# Fitting an antibody Fv to the surface of CutA

The surface this antibody covers combines a helix bearing charged side chains, proline-containing loops and aromatic residues on a neighbouring strand. It belongs to the divalent-cation tolerance protein CutA from Xanthomonadaceae. All structures and outcomes here are computed rather than measured, and real binding may differ.

Target sequence: MRSIPRKRRITLRSYVSASSLHVLFSTCPDADSADRIAHALLNERLAACVTQVPGVQSLYRWNGTIERSQEVQLLIKTWEDRLPDAIARLQALHPYELPEAVAVQASAGLPAYLDWVRAETRKES

Starting design: VH: QVQLQESGPGLVKPSETLSLTCTVSGGSVRGYIWSWIRQPPGKGLEWIGYIQSSGKTKYNPSLKSRVTISVDTAKNQFSLNLNSVTAADTAVYYCARIDEKIFRPKKRALWFAVWGQGTPVTVSS VL: DIVMTQSPLSLPVTPGEPASMSCRSSQSVVYDKGKIFLDWYLQKPGQSPQLLIYLGSKRFSGVSDRFSGSGSGTNFTLKISRVEAEDVGVYYCMQSIQLPLTFGPGTKVDIK

Here is the predicted structure of the unmutated complex.
């Protein structure tokens, strides 16, 4: 008997749980910093894929006013066991003092894609 | 292990243009801020200006009318041109990488994290 | 322009002893109640400057924990808990709260 039941299962078979894939969100002030961070995370196998979405605007309250920033959104696809190191590395590389670094857990995924993400994020020896 | 190396003529005649190049190795010029600083003999440090990856520049007002900083991403280099030099421009010239931290909404702290070895330039007839 | 001053301009030190030097700015280099835009550099004889302390008190990678930075507003201090022979050189402070970036005149540290 499995000692921990899986929460929500929507696939017939998965040897690699979709719940182990995470998408880590972060915004950058420009395309060059986004690209630099993306390459570092990929080269260090902290991410399998980094999607960069240009043309993003962020609105937030600061000292009683609504501020607007033009940004690039990163969608960082990684594996659960790499997420703490990925967040730490993202913070270390990020030009912002307090960057967005929020992860969401995937509830389902294409099994071959999940396998690929896991394989590409194994720690190098 | 980013390394910076200045190059250019060590002797420049008055009224001519001082041209220096900084070659970046062990990393890319993209995604960073690059700066020139100078130090007259036996004196302190003076910031000349910087260039961002976007091509946006900021110059010390004391030199602004005479200075141009540029980046060549294909050669992984950035350059300094200082027009109409006089004996007062005799100095050791350093290139440097600026690292930044951006505090919301738009306040940038900057520091010179990596320095070249410096190249002496004498302005003499 | 923010004018940076340093004292003393010359600081003779004895190895094994603590040392302290000051940096002052003509206006505040602190943002948003505690973000310090003040850095410290060491230029050893015959070498280029190297970063020691950034953001007022953070040690740069590879810098000995013998070095510490502190201060607020317009008054900042760099301390060396135990001076070593390799600490000889000129120490510069720099502010980045506004452009142009400006350095202090330096404190020259020598073994006496």
């Amino acid at each position: 008997m499995r000692s921990i039941p899986r929460k929500r299962r929507i696939t017939l078979r998965s040897y690699v749980s979709a719940s182990s894939l995470h998408v880590l969100f972060s915004t950058c002030p420009d395309a060059d910093s986004a690209d630099r961070i993306a390459h570092a995370l990929l080269n260090e196998r902290l991410a399998a894929c980094v999607t960069q979405v240009p043309g993003v605007q962020s609105l937030y309250r600061w000292n009683g006013t609504i501020e607007r920033s033009q940004e690039v959104q990163l969608l960082i696809k990684t594996w659960e066991d790499r997420l703490p190191d990925a967040i730490a590395r993202l913070q270390a590389l990020h030009p912002y003092e307090l960057p967005e670094a929020v992860a969401v857990q995937a509830s389902a995924g294409l099994p071959a894609y999940l396998d690929w993400v896991r394989a590409e994020t194994r720690k190098e020896s | 292990q980013v390394q910076l190396q200045e190059s250019g003529p060590g002797l420049v005649k008055p009224s001519e243009t001082l041209s220096l190049t900084c070659t970046v190795s062990g990393g890319s010029v993209r995604g960073y801020i690059w700066s020139w600083i100078r130090q007259p003999p036996g004196k302190g440090l003076e910031w000349i200006g910087y260039i961002q990856s976007s091509g946006k520049t900021k110059y010390n007002p004391s030199l602004k009318s005479r200075v141009t900083i540029s980046v060549d991403t294909a050669k992984n280099q950035f350059s300094l041109n200082l027009n109409s030099v006089t004996a007062a421009d005799t100095a050791v010239y350093y290139c440097a990488r600026i690292d930044e931290k951006i505090f919301r909404p738009k306040k940038r702290a900057l520091w010179f994290a990596v320095w070249g070895q410096g190249t002496p330039v004498t302005v003499s007839s | 322009d923010i004018v940076m001053t340093q004292s003393p301009l010359s600081l003779p030190v004895t190895p094994g002893e603590p040392a302290s030097m000051s940096c002052r700015s003509s206006q505040s280099v602190v943002y948003d109640k505690g973000k310090i835009f003040l850095d410290w550099y060491l230029q050893k004889p015959g070498q280029s400057p190297q970063l020691l302390i950034y953001l007022g008190s953070k040690r740069f990678s590879g810098v000995s924990d013998r070095f510490s930075g502190s201060g607020s507003g317009t008054n900042f201090t760099l301390k060396i808990s135990r001076v070593e022979a390799e600490d000889v050189g000129v120490y510069y402070c720099m502010q980045s709260i506004q452009l142009p970036l400006t350095f202090g005149p330096g404190t020259k540290v020598d073994i006496k």

HC and LC mark the binder's heavy and light chains, each numbered sequentially. Residues without either label belong to the target.

## HC K101->L and HC R104->L

Would the variant with HC K101->L and HC R104->L be a stronger or weaker candidate than the starting design? Neither; predicted binding seems equivalent.

In CDR-H3, HC L101 still touches E97 but gives up lysine's hydrogen bonds to the H94 and Y96 backbone. HC L104 stays against Y60 and W62 but loses Y96 and a salt bridge to E71. These polar links appear dispensable, though the starting design stays in place.

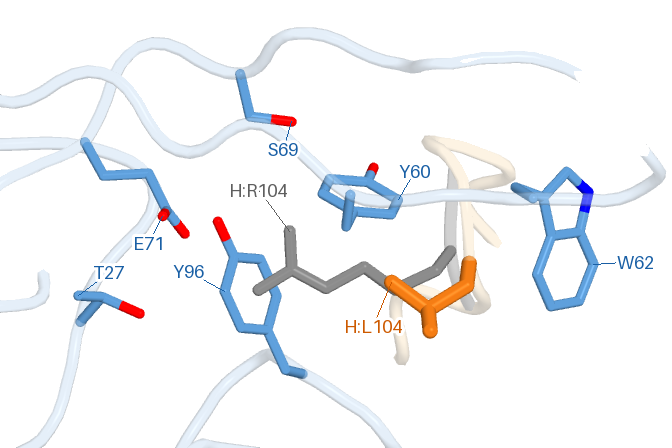
HC R104->L is shown with the old side chain gray, the new one orange and target residues, including Y60, W62, E71 and Y96, blue. Throughout, dashed lines are the polar contacts of just the one model drawn; only those that persist from model to model count as bonds in the text.

## HC R104->F

In the model, does HC R104->F tighten or loosen the complex? It loosens it greatly.

The binder can no longer be placed reliably, so its new contacts are unknown. A rigid ring may fit poorly where the flexible arginine lies against Y60, W62 and Y96.

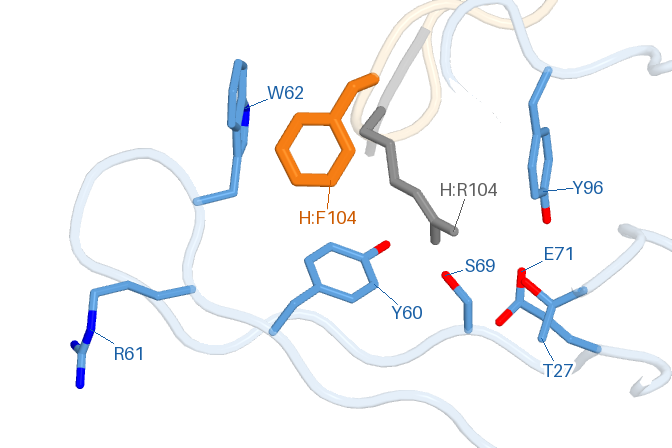
HC R104->F is shown with target Y60, W62, E71 and Y96.

## HC G31->H

Does HC G31->H make a better, worse or equivalent predicted binder? A better one.

Glycine in CDR-H1 offers only a backbone hydrogen bond to R36. Histidine keeps it, hydrogen-bonds to D35 and rests against D35, R36 and H39, probably helping by covering more of the helix. Elsewhere, HC E100 now sits near the like-charged D30. This variant becomes the best design so far.

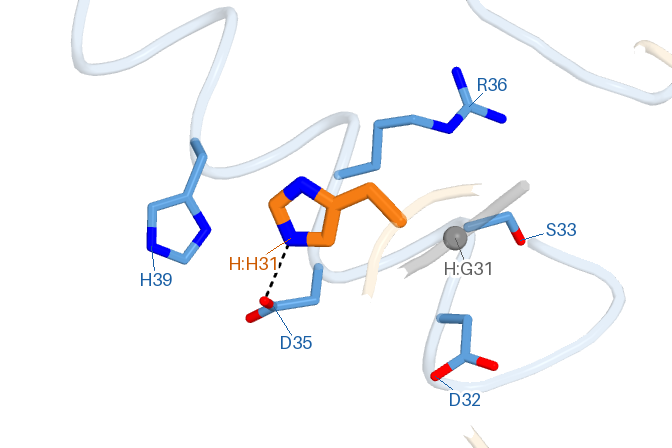
HC G31->H is shown with target D35, R36 and H39.

## HC Y32->G

For predicted binding, is HC Y32->G an improvement or a regression from the best design so far? A regression.

The CDR-H1 tyrosine lies against R36, whereas glycine makes no lasting contact. HC H31 also loses its backbone hydrogen bond to R36, suggesting that the ring helps position its neighbour.

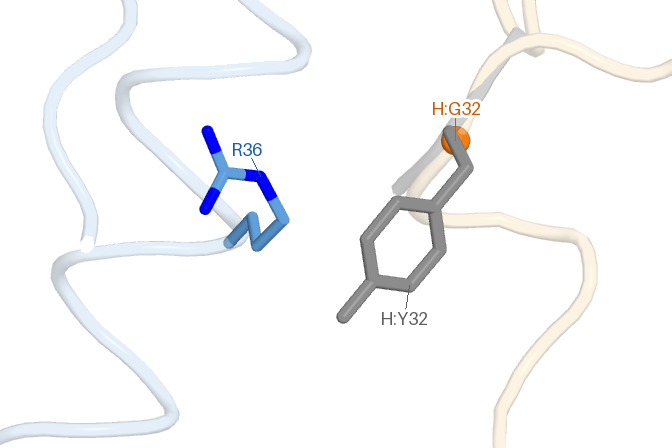
HC Y32->G is shown with target R36.

## HC Q52->S and HC I102->Y

Is HC Q52->S with HC I102->Y a gain, a loss or neutral for modelled binding? A large loss.

In CDR-H2, serine grazes D32 where glutamine has no stable contact. HC Y102 keeps isoleucine's contacts with P29, P95 and Y96 and hydrogen-bonds to D30, but loses the backbone bond to E97. The salt bridge from HC R30 to D35 also goes. New links, including LC D32 to N63 and LC K35 to E97, apparently cannot compensate.

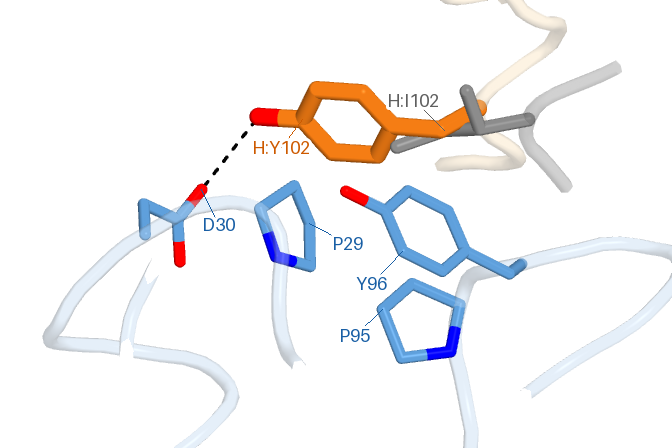
HC I102->Y is shown with target P29, D30, P95 and Y96.

## HC E100->R and HC F103->Y

Would HC E100->R with HC F103->Y give a stronger or weaker candidate? Neither; the prediction is about level.

Arginine stays against P95 and replaces the like-charge pairing at D30 with a salt bridge. Tyrosine meets E97 as phenylalanine does. The contacts do not explain why better charge matching brings no gain, and neither substitution is kept here.

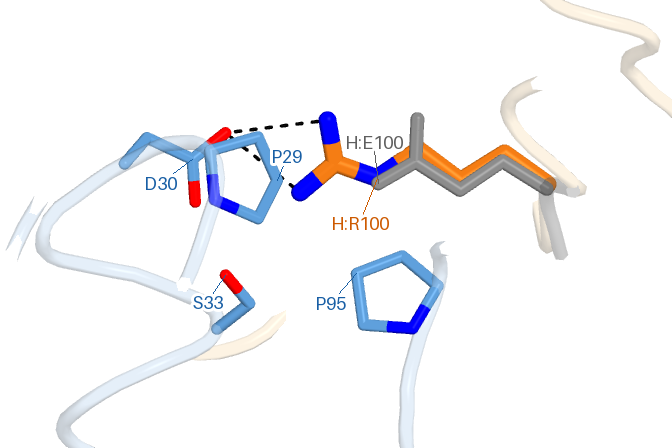
HC E100->R is shown with target D30 and P95.

## HC P105->V

Does HC P105->V tighten or loosen the modelled complex? It loosens it.

The CDR-H3 proline touches W62 and E67, and its backbone hydrogen-bonds to Y60. Valine retains only E67, although LC K35 gains a salt bridge to E97. Its branched side chain may favor a less suitable loop shape.

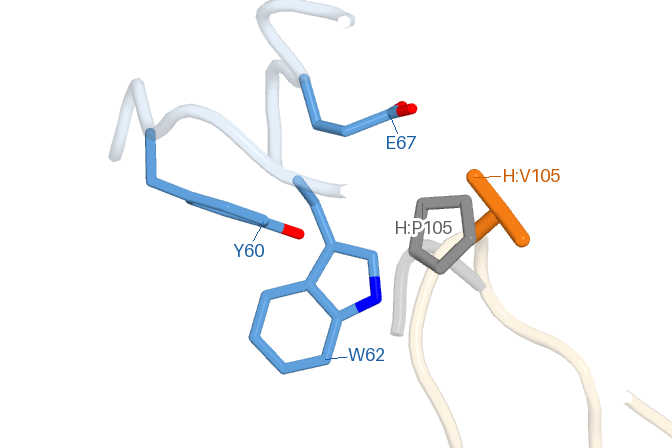
HC P105->V is shown with target Y60, W62 and E67.

## HC K101->W

Is HC K101->W expected to bind better, worse or equally well? Far worse.

Tryptophan preserves the contact with E97 but drops the hydrogen bond to the H94 backbone. The earlier leucine variant loses that bond without a net penalty, so bulk is the likelier problem.

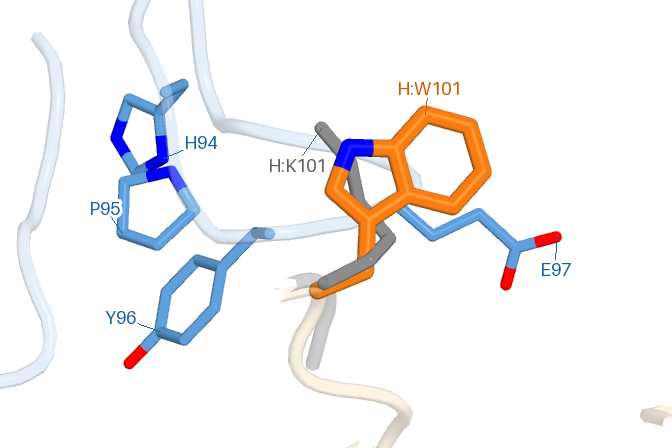
HC K101->W is shown with target H94, P95, Y96 and E97.

## HC H31->G and HC I102->Y

Is HC H31->G with HC I102->Y an improvement or a regression in computed binding? A large regression.

Glycine surrenders histidine's side-chain contacts with the helix, keeping only the backbone bond to R36, and HC R30 loses its salt bridge to D35. Tyrosine preserves isoleucine's contacts and adds a hydrogen bond to D30, while HC Q52 gains one to D32. Undoing the histidine probably contributes, and tyrosine's share cannot be separated.

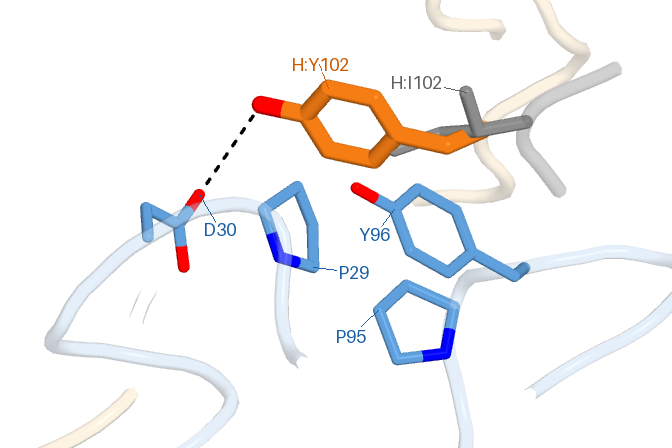
HC I102->Y is shown with target P29, D30, P95 and Y96.

## HC K101->N and HC F103->Y

Does HC K101->N with HC F103->Y count as a predicted gain, loss or tie? A heavy loss.

Both original residues touch E97, and lysine also bonds to the H94 backbone, but this variant has no dependable binding geometry. Since HC Y103 also appears in a neutral variant, suspicion falls on the short, polar asparagine, though it is not tested alone.

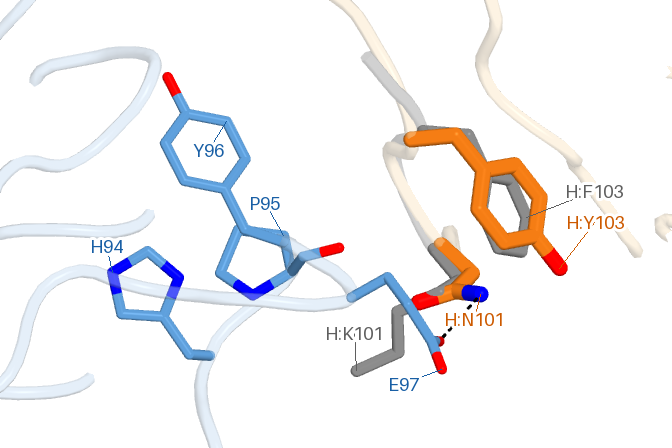
HC K101->N and HC F103->Y are shown with target H94, P95, Y96 and E97.

## HC R30->K and HC R104->P

Would HC R30->K with HC R104->P make a stronger or weaker candidate? Much weaker, the prediction suggests.

Despite its positive charge, lysine in CDR-H1 fails to keep arginine's salt bridge to D35, and HC H31 no longer rests on D35. HC P104 touches W62, the only partner HC R104 has in the best design so far, but may constrain CDR-H3 unfavorably. Either substitution could be responsible.

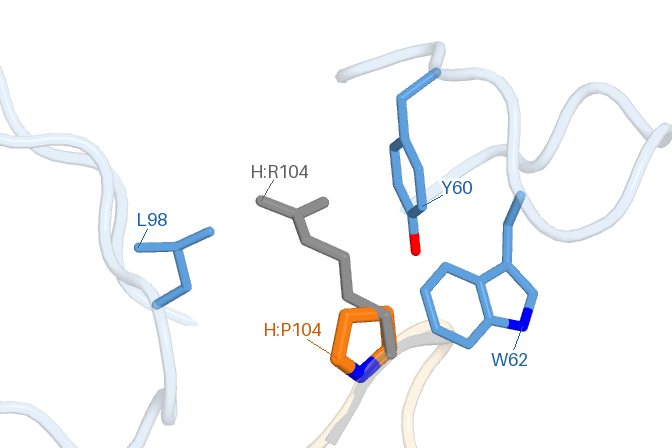
HC R104->P is shown with target Y60, W62 and L98.

## HC I102->P

In the model, does HC I102->P tighten or loosen the complex? It loosens it severely.

Isoleucine nestles against P29, P95 and Y96 and pairs its backbone with those of P95 and E97. With proline, no trustworthy arrangement emerges. Proline lacks an amide hydrogen and restricts backbone angles, which plausibly disrupts that pairing.

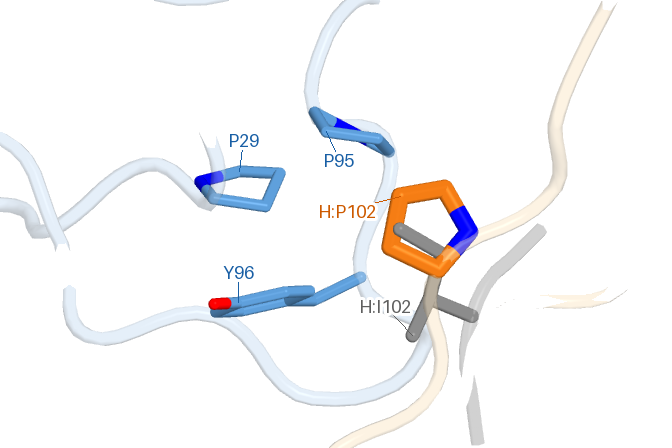
HC I102->P is shown with target P29, P95 and Y96.

## HC E100->R and HC R104->K

Does HC E100->R with HC R104->K give a better, worse or equivalent predicted binder? A better one.

HC R100 again keeps P95 and turns a likely repulsion from D30 into a salt bridge, while HC K104 takes over arginine's contact with W62. Charge matching may help, but the earlier pairing with HC E100->R is neutral, so neither substitution earns sole credit. Both enter the best design so far.

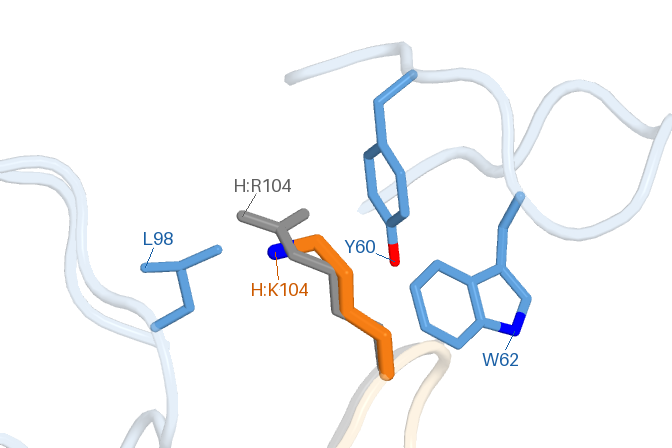
HC R104->K is shown with target Y60, W62 and L98.

## HC R30->N and HC P105->G

For predicted binding, is HC R30->N with HC P105->G an improvement or a regression? An improvement.

Asparagine gives up the D35 salt bridge and merely brushes D32. Glycine trades proline's contacts with Y60, W62 and E67 for a backbone hydrogen bond to E67, and HC K106 now settles against E67 too. Glycine may permit a loop shape that valine cannot, although its effect is not isolated. Both substitutions are carried forward.

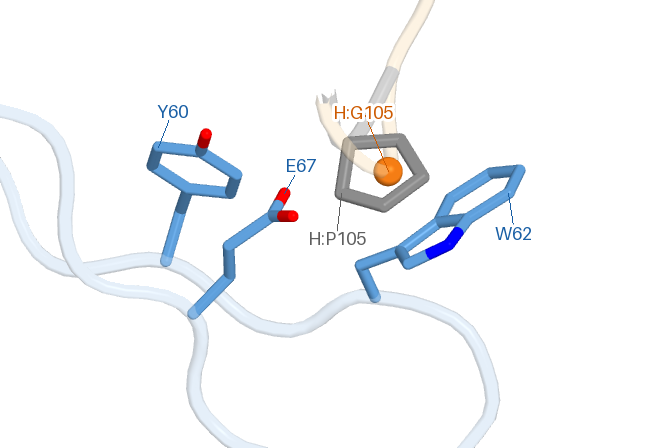
HC P105->G is shown with target Y60, W62 and E67.

## HC Y32->V and HC R100->Y

Is HC Y32->V with HC R100->Y a gain, a loss or neutral for modelled binding? A large loss.

Valine loses tyrosine's contact with R36. HC H31 picks up D32 but loses H39 and its hydrogen bonds to D35 and R36. HC Y100 keeps P95 but cannot form a salt bridge with D30. Changes in both loops probably contribute.

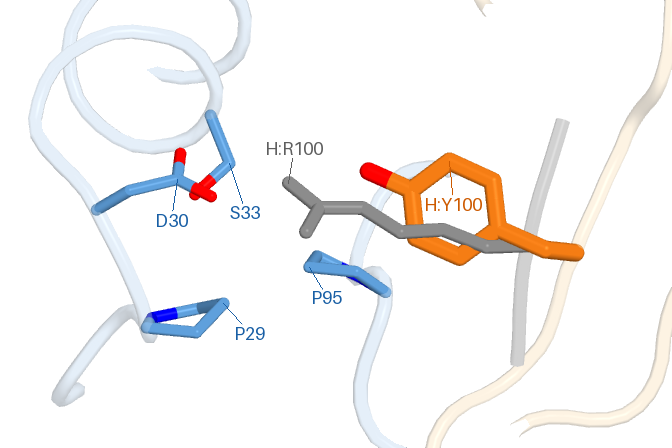
HC R100->Y is shown with target D30 and P95.

## HC S53->Y and HC I102->T

Would HC S53->Y with HC I102->T be a stronger or weaker candidate? Far weaker, by prediction.

The model finds no convincing placement. Tyrosine may crowd the spot where the small CDR-H2 serine hydrogen-bonds to D32, while threonine offers P29, P95 and Y96 less nonpolar surface than isoleucine. Their effects cannot be separated.

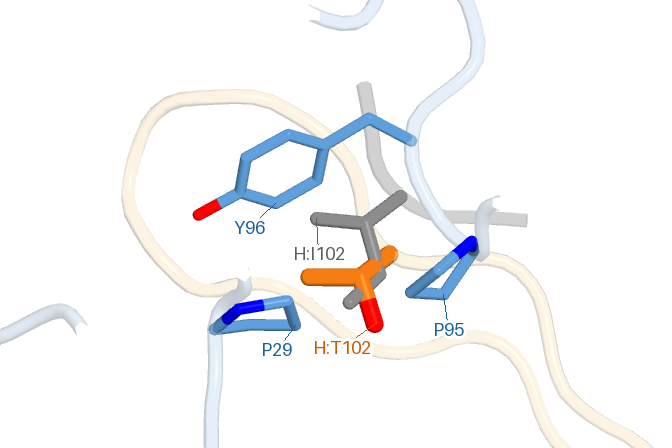
HC I102->T is shown with target P29, P95 and Y96.

## The resulting design

The overall best carries HC R30->N, HC G31->H, HC E100->R, HC R104->K and HC P105->G. It is predicted to bind far better than the starting design, with a confidently modelled interface.

Final design: VH: QVQLQESGPGLVKPSETLSLTCTVSGGSVNHYIWSWIRQPPGKGLEWIGYIQSSGKTKYNPSLKSRVTISVDTAKNQFSLNLNSVTAADTAVYYCARIDRKIFKGKKRALWFAVWGQGTPVTVSS VL: DIVMTQSPLSLPVTPGEPASMSCRSSQSVVYDKGKIFLDWYLQKPGQSPQLLIYLGSKRFSGVSDRFSGSGSGTNFTLKISRVEAEDVGVYYCMQSIQLPLTFGPGTKVDIK

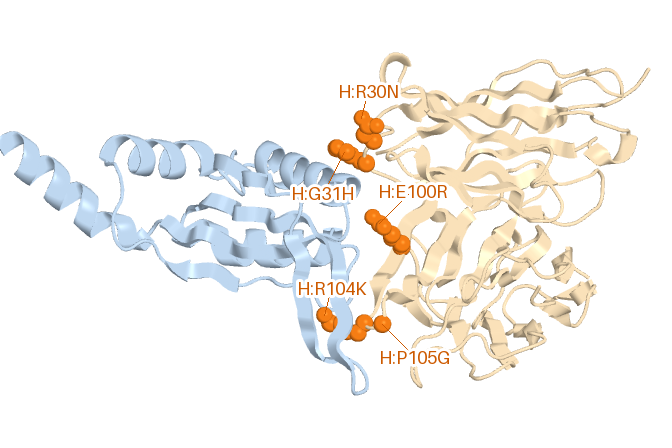
The whole final complex shows the target in pale blue, the binder in pale orange and side chains that differ from the start as orange spheres.

## What this surface wants

Along the target helix, the predictions favor HC H31 against D35, R36 and H39, the only gain traced to a single substitution. They also favor keeping aromatic HC Y32 on R36 and, less certainly, small, polar HC S53 at D32.

In CDR-H3, they favor nonpolar HC I102 against P29, P95 and Y96, with its backbone free to pair with P95 and E97. HC K101 and HC F103 flank it, both touching E97. Positive HC R100 beside D30 is favored together with flexible HC K104 on W62. HC G105 is favored together with HC N30, in a design where HC K106 reaches E67, R68 and S69. The light chain adds only LC D32 against W62.

The predictions disfavor large rings at HC 101 or HC 104, proline at HC 102, valine at HC 105 and removal of the ring at HC 32. Tyrosine or threonine at HC 102, asparagine at HC 101 and proline at HC 104 also deserve caution, though that evidence comes only from paired substitutions.